Designing a minibinder against a Streptomyces pentapeptide repeat protein

The target was a pentapeptide repeat-containing protein from Streptomyces: MNTRWPRAFSRVIVTAALSSALSSALLTGCGENRHGRSCSGHAGRDLSGRAVAGADLWQKKLRCVNLEGSTLTGLVSEANLRRGNLYRARLAGASLENVDLRDADLRRADLTSATLSQVDLRGADLSGAVLGKGLLTDVSLDGARLTGADLRAADLTHVGLASADLSGADLGGATLSDSDLRGARLRKADVSTTSWENVVCPDGSRSGARVSCADHPARAAARTPDQLPVSPVALPDSSGEGSRASRCACSRPFR

The starting binder was a helical protein of 63 residues: MEYSEKFFELAAQLEELKGKKDPAAYQNLSIKIAEARDKGQISKEENLELYSELHKAFKEAMQ

A model of the two together, with the target as the first chain:
């Protein structure tokens, strides 16, 4: 009998790990980072350098988690990793669904061949991350930093990249469909072999059947008065560097 | 749509897994799906379908 998919019940094995908990007032002052960077110090659980089964994160609220240099494998479902530190984390081949990674630090993370569905990466820092052959569907990267990121052969469908910084990124062989790059920066990005299908280009124009975003850079970068559609399409204000947040940030590299 | 032989193999493994409260088994199948895509044995569409069903089965098992 071919019923399609049975159902089940279960548990996620979670061991309460003691993390260094700091007073919320101090951490709030140090961790307040308007540029979408991870929490400072050890505001959250420390899972750094560990092999983490993604299933163990199901429905976990792990804001500010330290996953630096960890290996995160398998499926990750409904996890809150907002402002998490995933610097150099290894997520190759992982499958993420309904994961909150807003303002997370994913610099140099390995997301090769990862599948992301309904993932929120707004304001995340993916500078130097590897997303080659990645499959992204219903993902928001609005305001994210992807400078120097490797997106070769990635497939992006329904992806928000409004105001994202893709400077120096490699999108060779990538496909973008039904996606929004309004205000995104593509300076020195390799988009020479990128496919564009129904995409809002950085200047606000749409890619068509024969229109590539390669020739439609963000309005602010162009500076010529005749290049863009009507004002008042506003671009986001400048933002500071992630590591140079306000003086409220604390640097306490602890495990 | 026409499915590959590898898709049916992975789908059968997923079907046998449904209802079992074994998080490691779901993790292992997820890794097999990723490997199959890396080897070109399943399409992007097959990959998305398998993961959608795997996540659904996992969540149902863990509830």
């Amino acid at each position: 009998m071919n019923t399609r998919w049975p159902r089940a019940f279960s548990r996620v094995i979670v061991t309460a790990a003691l993390s260094s908990a700091l007073s919320s007032a101090l951490l709030t002052g140090c961790g307040e980072n308007r540029h979408g960077r991870s929490c400072s110090g050890h505001a959250g659980r420390d899972l750094s350098g560990r092999a983490v089964a993604g299933a163990d994160l199901w429905q976990k609220k792990l804001r500010c988690v330290n996953l630096e240099g960890s290996t995160l494998t398998g499926l990750v479902s409904e996890a809150n990793l907002r402002r998490g530190n995933l610097y150099r984390a290894r997520l190759a081949g992982a499958s993420l669904e309904n994961v909150d990674l807003r303002d997370a630090d994913l610099r140099r993370a390995d997301l090769t061949s990862a599948t992301l569905s309904q993932v929120d990466l707004r304001g995340a820092d993916l500078s130097g991350a590897v997303l080659g052959k990645g499959l992204l569907t219903d993902v928001s990267l609005d305001g994210a930093r992807l400078t120097g990121a490797d997106l070769r052969a990635a497939d992006l469908t329904h992806v928000g990249l409004a105001s994202a910084d893709l400077s120096g990124a490699d999108l060779g062989g990538a496909t973008l469909s039904d996606s929004d790059l309004r205000g995104a920066r593509l300076r020195k990005a390799d988009v020479s072999t990128t496919s564009w299908e129904n995409v809002v280009c950085p200047d606000g124009s749409r890619s068509g059947a024969r229109v590539s975003c390669a020739d439609h850079p963000a309005r602010a970068a162009a500076r010529t008065p005749d290049q863009l559609p009507v004002s008042p399409v506003a671009l986001p204000d400048s933002s500071g560097e992630g590591s140079r947040a306000s003086r409220c940030a604390c640097s306490r590299p602890f495990r | 749509m026409e499915y590959s032989e590898k898709f049916f193999e992975l789908a059968a493994q997923l079907e046998e897994l449904k209802g079992k409260k074994d998080p490691a088994a779901y993790q292992n199948l997820s890794i097999k799906i990723a490997e199959a895509r890396d080897k070109g044995q399943i399409s992007k569409e097959e990959n998305l379908e398998l993961y959608s069903e795997l996540h659904k089965a996992f969540k149902e098992a863990m509830q």

The site ran across the target's repeated strands and loops, from Ala55 and Trp58, past Leu75, Ser95 and Thr115, to Leu135 and Asp155. The binder covered it mainly with its second and third helices. Nothing here was measured; every structure and outcome is a prediction. Each step was made on the working design, the best binder so far.

The first step changed Ser30 to Ala in the binder's second helix, where serine lay against the target's Gly74 and Leu75. Predicted affinity was similar, and the serine stayed. Alanine kept both contacts in a shifted pose, suggesting that the hydroxyl contributed little.

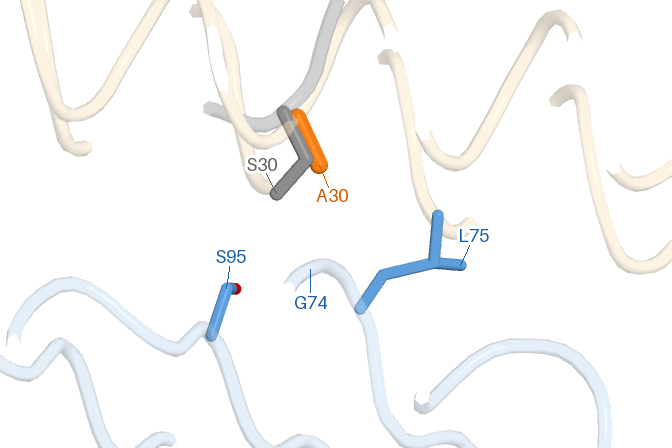
Ser30 to Ala near the target's Gly74, Leu75 and Ser95, with the old side chain gray, the new one orange and target residues blue. The close-ups each come from a single predicted structure, whose polar contacts are dashed; a bond that most other predictions lack is treated as absent in the text.

Next came Glu60 to Val and Ala61 to Arg, in the third helix, where neither residue steadily touched the target. Compared with the working design, the pair showed a large loss of predicted affinity and was dropped. The new residues made no steady contacts either, so the interface offered no explanation.

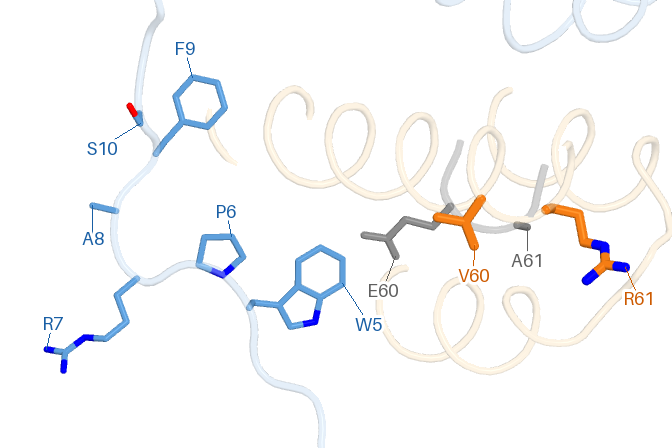
Glu60 to Val and Ala61 to Arg, with the target's Trp5 through Ser10.

Ala34 to Val enlarged a second-helix residue that rested on the target's Gly93. This left modelled binding as it was and was not kept. Valine also reached the target's Ser113, so there seemed to be room for it, but no reward.

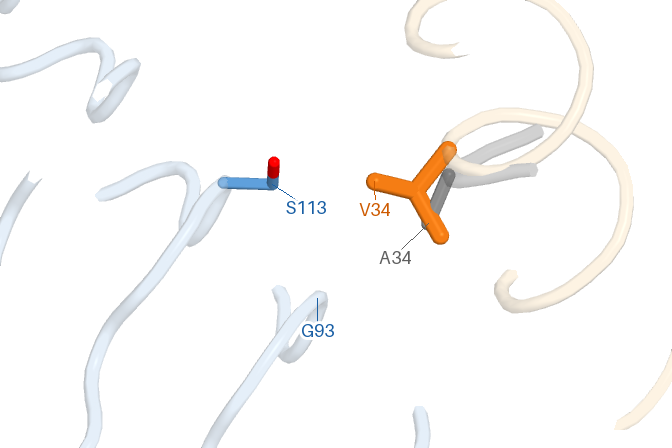
Ala34 to Val, with the target's Gly93 and Ser113.

Tyr51 to Phe removed the hydroxyl from a third-helix ring lying on the target's Ser95 and Thr115. It pushed predicted binding upward and joined the working design. Phenylalanine kept both contacts, while the binder's His55 lost a hydrogen bond to the target's Glu97. Perhaps the hydroxyl had been shielded from water without a good partner, though the contacts did not show the cause.

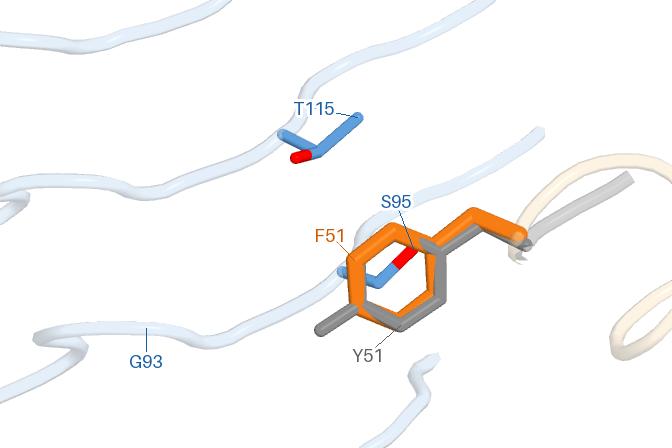
Tyr51 to Phe, with the target's Gly93, Ser95 and Thr115.

The next step paired Leu54 to Lys with Lys59 to Arg in the third helix. The leucine grazed the target's Leu75, and the lysine formed salt bridges with its Glu78 and Glu97. With these substitutions, computed association deteriorated sharply, and both were discarded. No reliable pose emerged. A charge beside Leu75 may have been costly, but the two effects could not be separated.

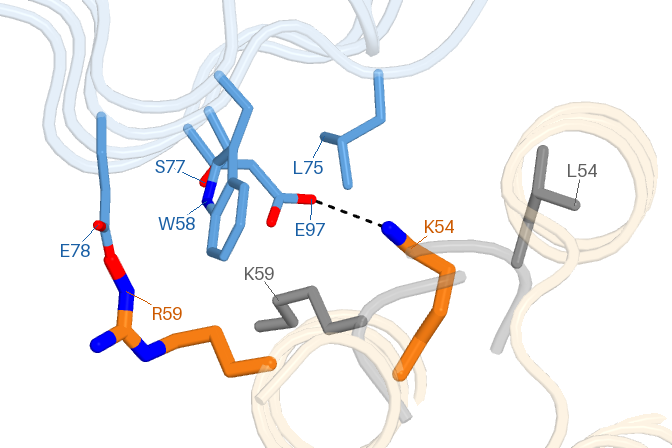
Leu54 to Lys and Lys59 to Arg, with the target's Trp58, Leu75, Ser77, Glu78 and Glu97.

Gln27 to Asn shortened a second-helix side chain that touched the target's Ala53 and Gly74 and hydrogen-bonded to the backbone of Gly54, Ala55 and Thr73, and to Thr73's side chain. It made the design a better predicted binder and was kept. Asparagine gave up the side-chain bond but added one to the backbone of Leu75. The binder's Ile31 also met the target's Thr73, although its Lys59 lost the bridge to Glu78. The shorter amide probably fitted this stretch of backbone better, with less flexibility to lose.

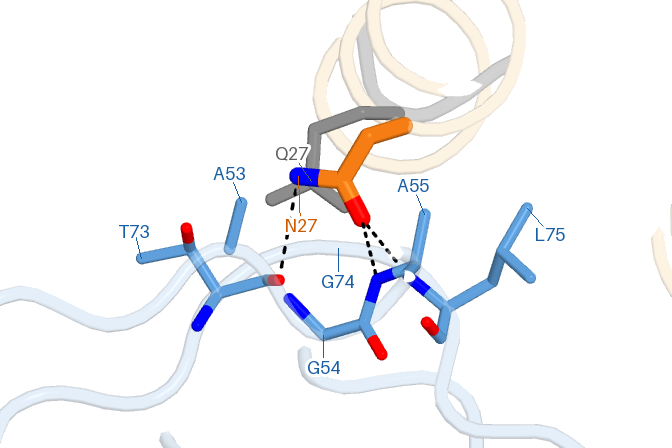
Gln27 to Asn, with the target's Ala53 to Ala55 and Thr73 to Leu75.

Asp38 to Glu, in the second helix, came with Leu54 to Tyr. The aspartate hydrogen-bonded to the target's Ser113, and the leucine lay on its Leu75. The variant's predicted affinity was far lower, and it was set aside. Glutamate formed a salt bridge with the target's Lys133, but tyrosine found no steady contact, the pose moved, and the binder's Asn27 lost two backbone bonds. Those losses may have outweighed the new charge pairing.

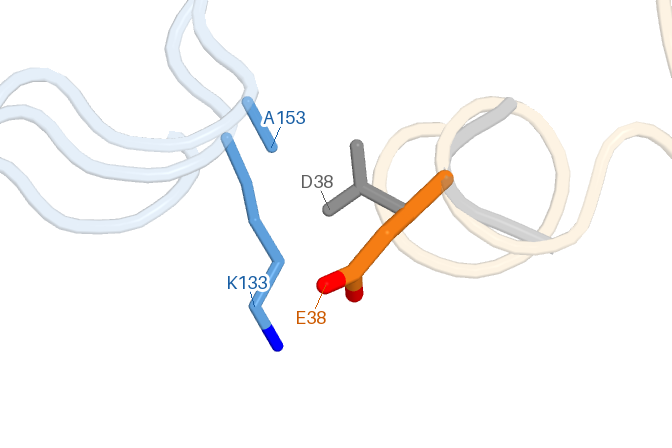
Asp38 to Glu, with the old binder overlaid on the new pose, and the target's Lys133 and Ala153.

Pro23 to Ala altered a second-helix residue that only brushed the target's Ala55. Against the working design, computed affinity showed no real change, so proline remained. Alanine made the same faint contact, as suits a position on the rim.

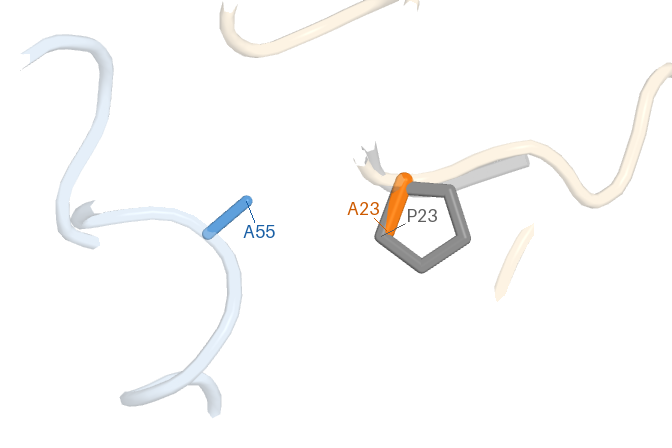
Pro23 to Ala, with the target's Ala55.

Phe7 to His was then combined with Ser30 to Ala. Phe7, in the first helix, had no steady target contact, while Ser30 still met the target's Gly74 and Leu75. Together they boosted predicted binding, and both were carried forward. Histidine stayed clear of the target, alanine kept the serine's contacts, and the binder's Asp38 lost its bond to Ser113, none of which explained the gain. Alanine alone had been neutral in an earlier design, but histidine was never tried alone, so the credit belonged to the pair.

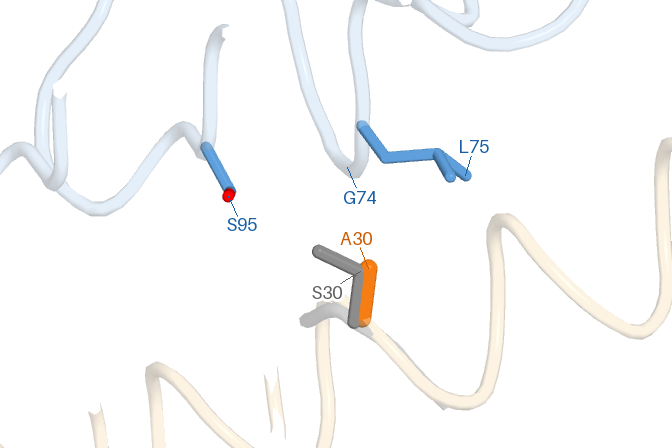
Ser30 to Ala, with the target's Gly74, Leu75 and Ser95.

Tyr26 to Phe and Asn47 to Lys followed. The tyrosine, in the second helix, skimmed the target's Leu75; the asparagine, in the third, hydrogen-bonded to its Thr115 and touched Leu135. The pair moved modelled binding neither up nor down and was not adopted. Phenylalanine remained marginal, while lysine kept a bond to Thr115 and exchanged the Leu135 contact for a bond to Ser113's backbone, apparently an even trade.

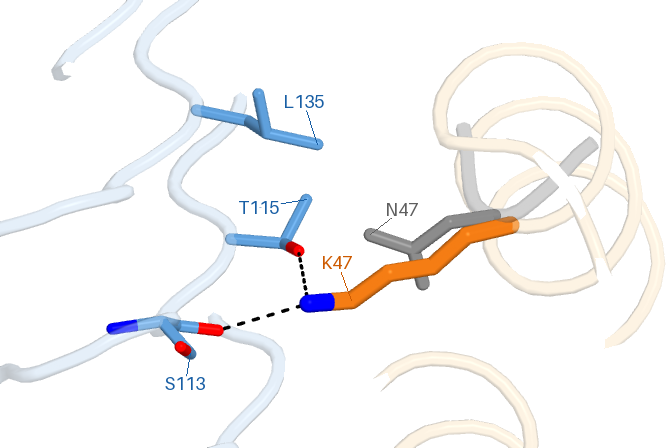
Asn47 to Lys, with the target's Ser113, Thr115 and Leu135.

Phe51 to Ile replaced the binder's ring over the target's Ser95 and Thr115. Predicted association weakened, and phenylalanine stayed. In a shifted pose, isoleucine touched Ser95 and Glu97 but not Thr115, and the binder's His55 lost its Leu75 contact and its bond to Ser95. A side chain branched near the backbone may have sat awkwardly on this strand surface.

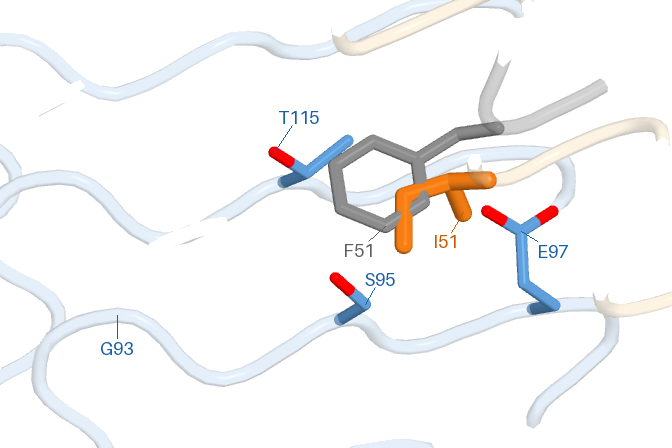
Phe51 to Ile, with the target's Gly93, Ser95, Glu97 and Thr115.

Phe51 to Asn put an amide over the same two target residues. This gave a roughly equivalent predicted binder and was not taken up. Asparagine hydrogen-bonded to Ser95, and the binder's His55 gained a bond to that residue's backbone. Polar bonding could apparently substitute for the ring's packing.

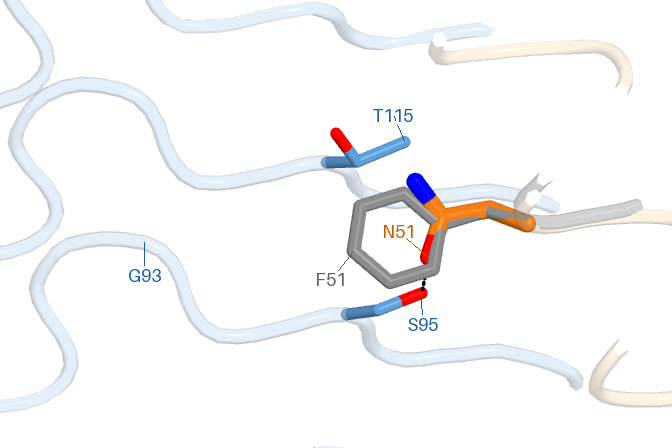
Phe51 to Asn, with the target's Gly93, Ser95 and Thr115.

Ala30 to His brought a ring to the binder position facing the target's Gly74 and Leu75. Computed affinity was much lower, so alanine was retained. Histidine added contacts with the target's Ala94 and Ser95, but the binder's Ala34, Arg37 and Asn47 each lost an interaction. Where serine and alanine had both fitted, the larger residue probably wedged the surfaces apart.

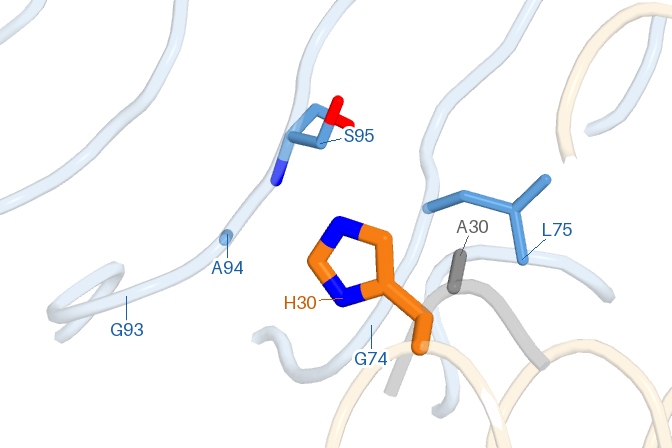
Ala30 to His, with the target's Gly74, Leu75, Gly93, Ala94 and Ser95.

Met62 to Ser trimmed a residue at the end of the third helix, against the target's Trp58. Predicted affinity showed neither gain nor loss, and methionine stayed. Serine still touched the tryptophan, suggesting that a long hydrophobic side chain was unnecessary.

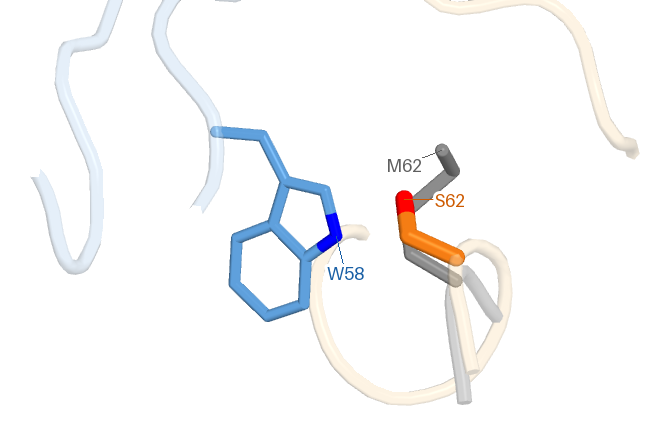
Met62 to Ser, with the target's Trp58.

Phe58 to Ile changed a third-helix ring nestled among the target's Ala55, Trp58, Leu75 and Ser77. It greatly reduced modelled binding and was rejected. Isoleucine reached only Leu75, and the binder's Asn27 and His55 both lost touch with that leucine. Hydrophobicity alone seemed insufficient without the ring's breadth.

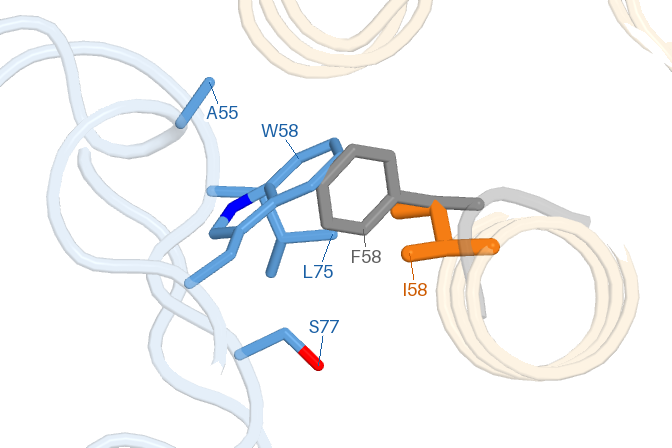
Phe58 to Ile, with the target's Ala55, Trp58, Leu75 and Ser77.

Phe58 to Gln, at the same patch, was paired with Lys59 to Glu, whose lysine again bridged to the target's Glu78. They drove predicted binding steeply downward, and neither was kept. Glutamine touched only the target's Trp58, and glutamate placed a negative charge near Glu78. Lost packing and repulsion could each have contributed.

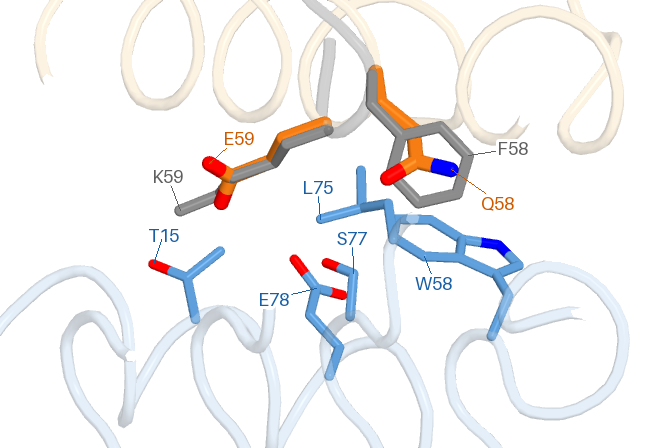
Phe58 to Gln and Lys59 to Glu, with the old binder overlaid on the new pose, and the target's Thr15, Trp58, Leu75, Ser77 and Glu78.

Phe58 to Trp enlarged the binder's ring in that four-residue patch. Computed association declined, and phenylalanine remained. Tryptophan kept the target's Ala55, Trp58 and Leu75 but missed Ser77. It cost less than isoleucine had, consistent with a patch that suited an aromatic ring of phenylalanine's size.

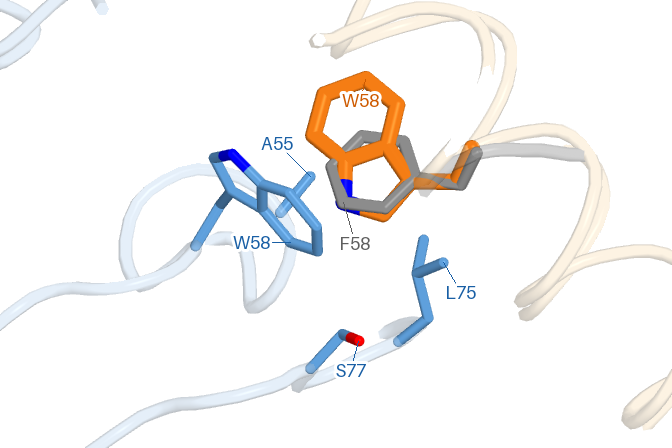
Phe58 to Trp, with the target's Ala55, Trp58, Leu75 and Ser77.

His55 to Phe replaced a third-helix residue that touched the target's Leu75, Ser95 and Glu97 and hydrogen-bonded to Ser95. It made a poorer predicted binder and was left out. Phenylalanine kept those neighbours and added Ser77, but could not form the hydrogen bond. This partly polar surface probably preferred a polar ring.

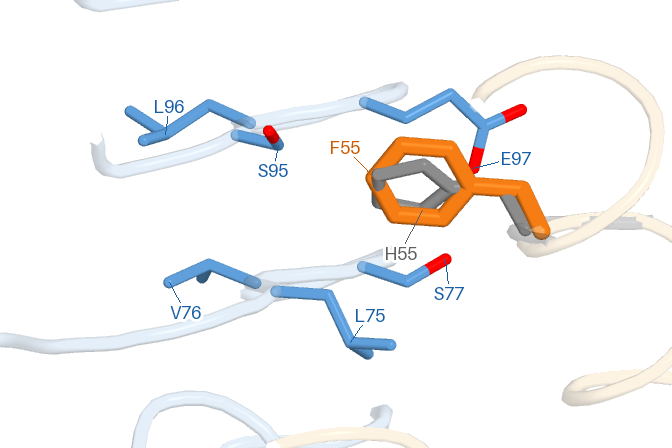
His55 to Phe, with the target's Leu75 to Ser77 and Ser95 to Glu97.

The best design overall carried Phe7 to His, Gln27 to Asn, Ser30 to Ala and Tyr51 to Phe, and was predicted to bind far better than the start, with a confidently modelled interface: MEYSEKHFELAAQLEELKGKKDPAAYNNLAIKIAEARDKGQISKEENLELFSELHKAFKEAMQ

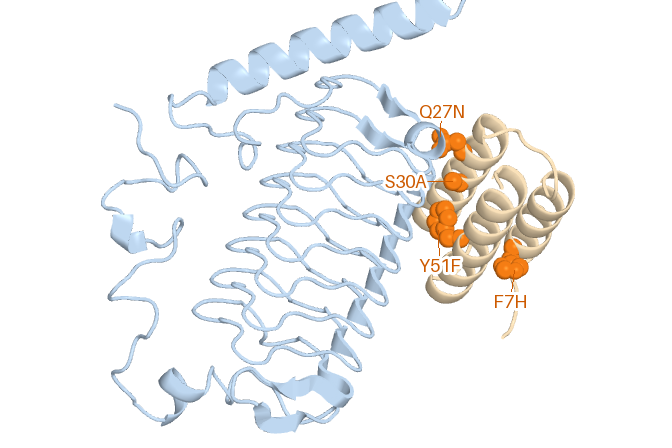
The final complex, with the target pale blue, the binder pale orange and side chains that differ from the start as orange spheres.

For this target, the predictions favor a binder with a short amide at position 27 to bond with the target's backbone around Ala55 and Leu75, and a small residue at 30 against Gly74. They favor phenylalanine or asparagine at 51 over the target's Ser95, histidine at 55 to bond with that serine, and phenylalanine at 58 between its Trp58 and Leu75. The binder's Lys44 and Lys59 paired with the target's Asp155 and Glu78, though neither was changed alone, while positions 23, 34 and 62 tolerated the substitutions tried. The predictions argue against bulk at 30, isoleucine at 51, a nonpolar ring at 55, and smaller or larger replacements at 58. Less certainly, since the evidence came from pairs, they discourage replacing the binder's Leu54, making position 59 acidic, or combining valine at 60 with arginine at 61.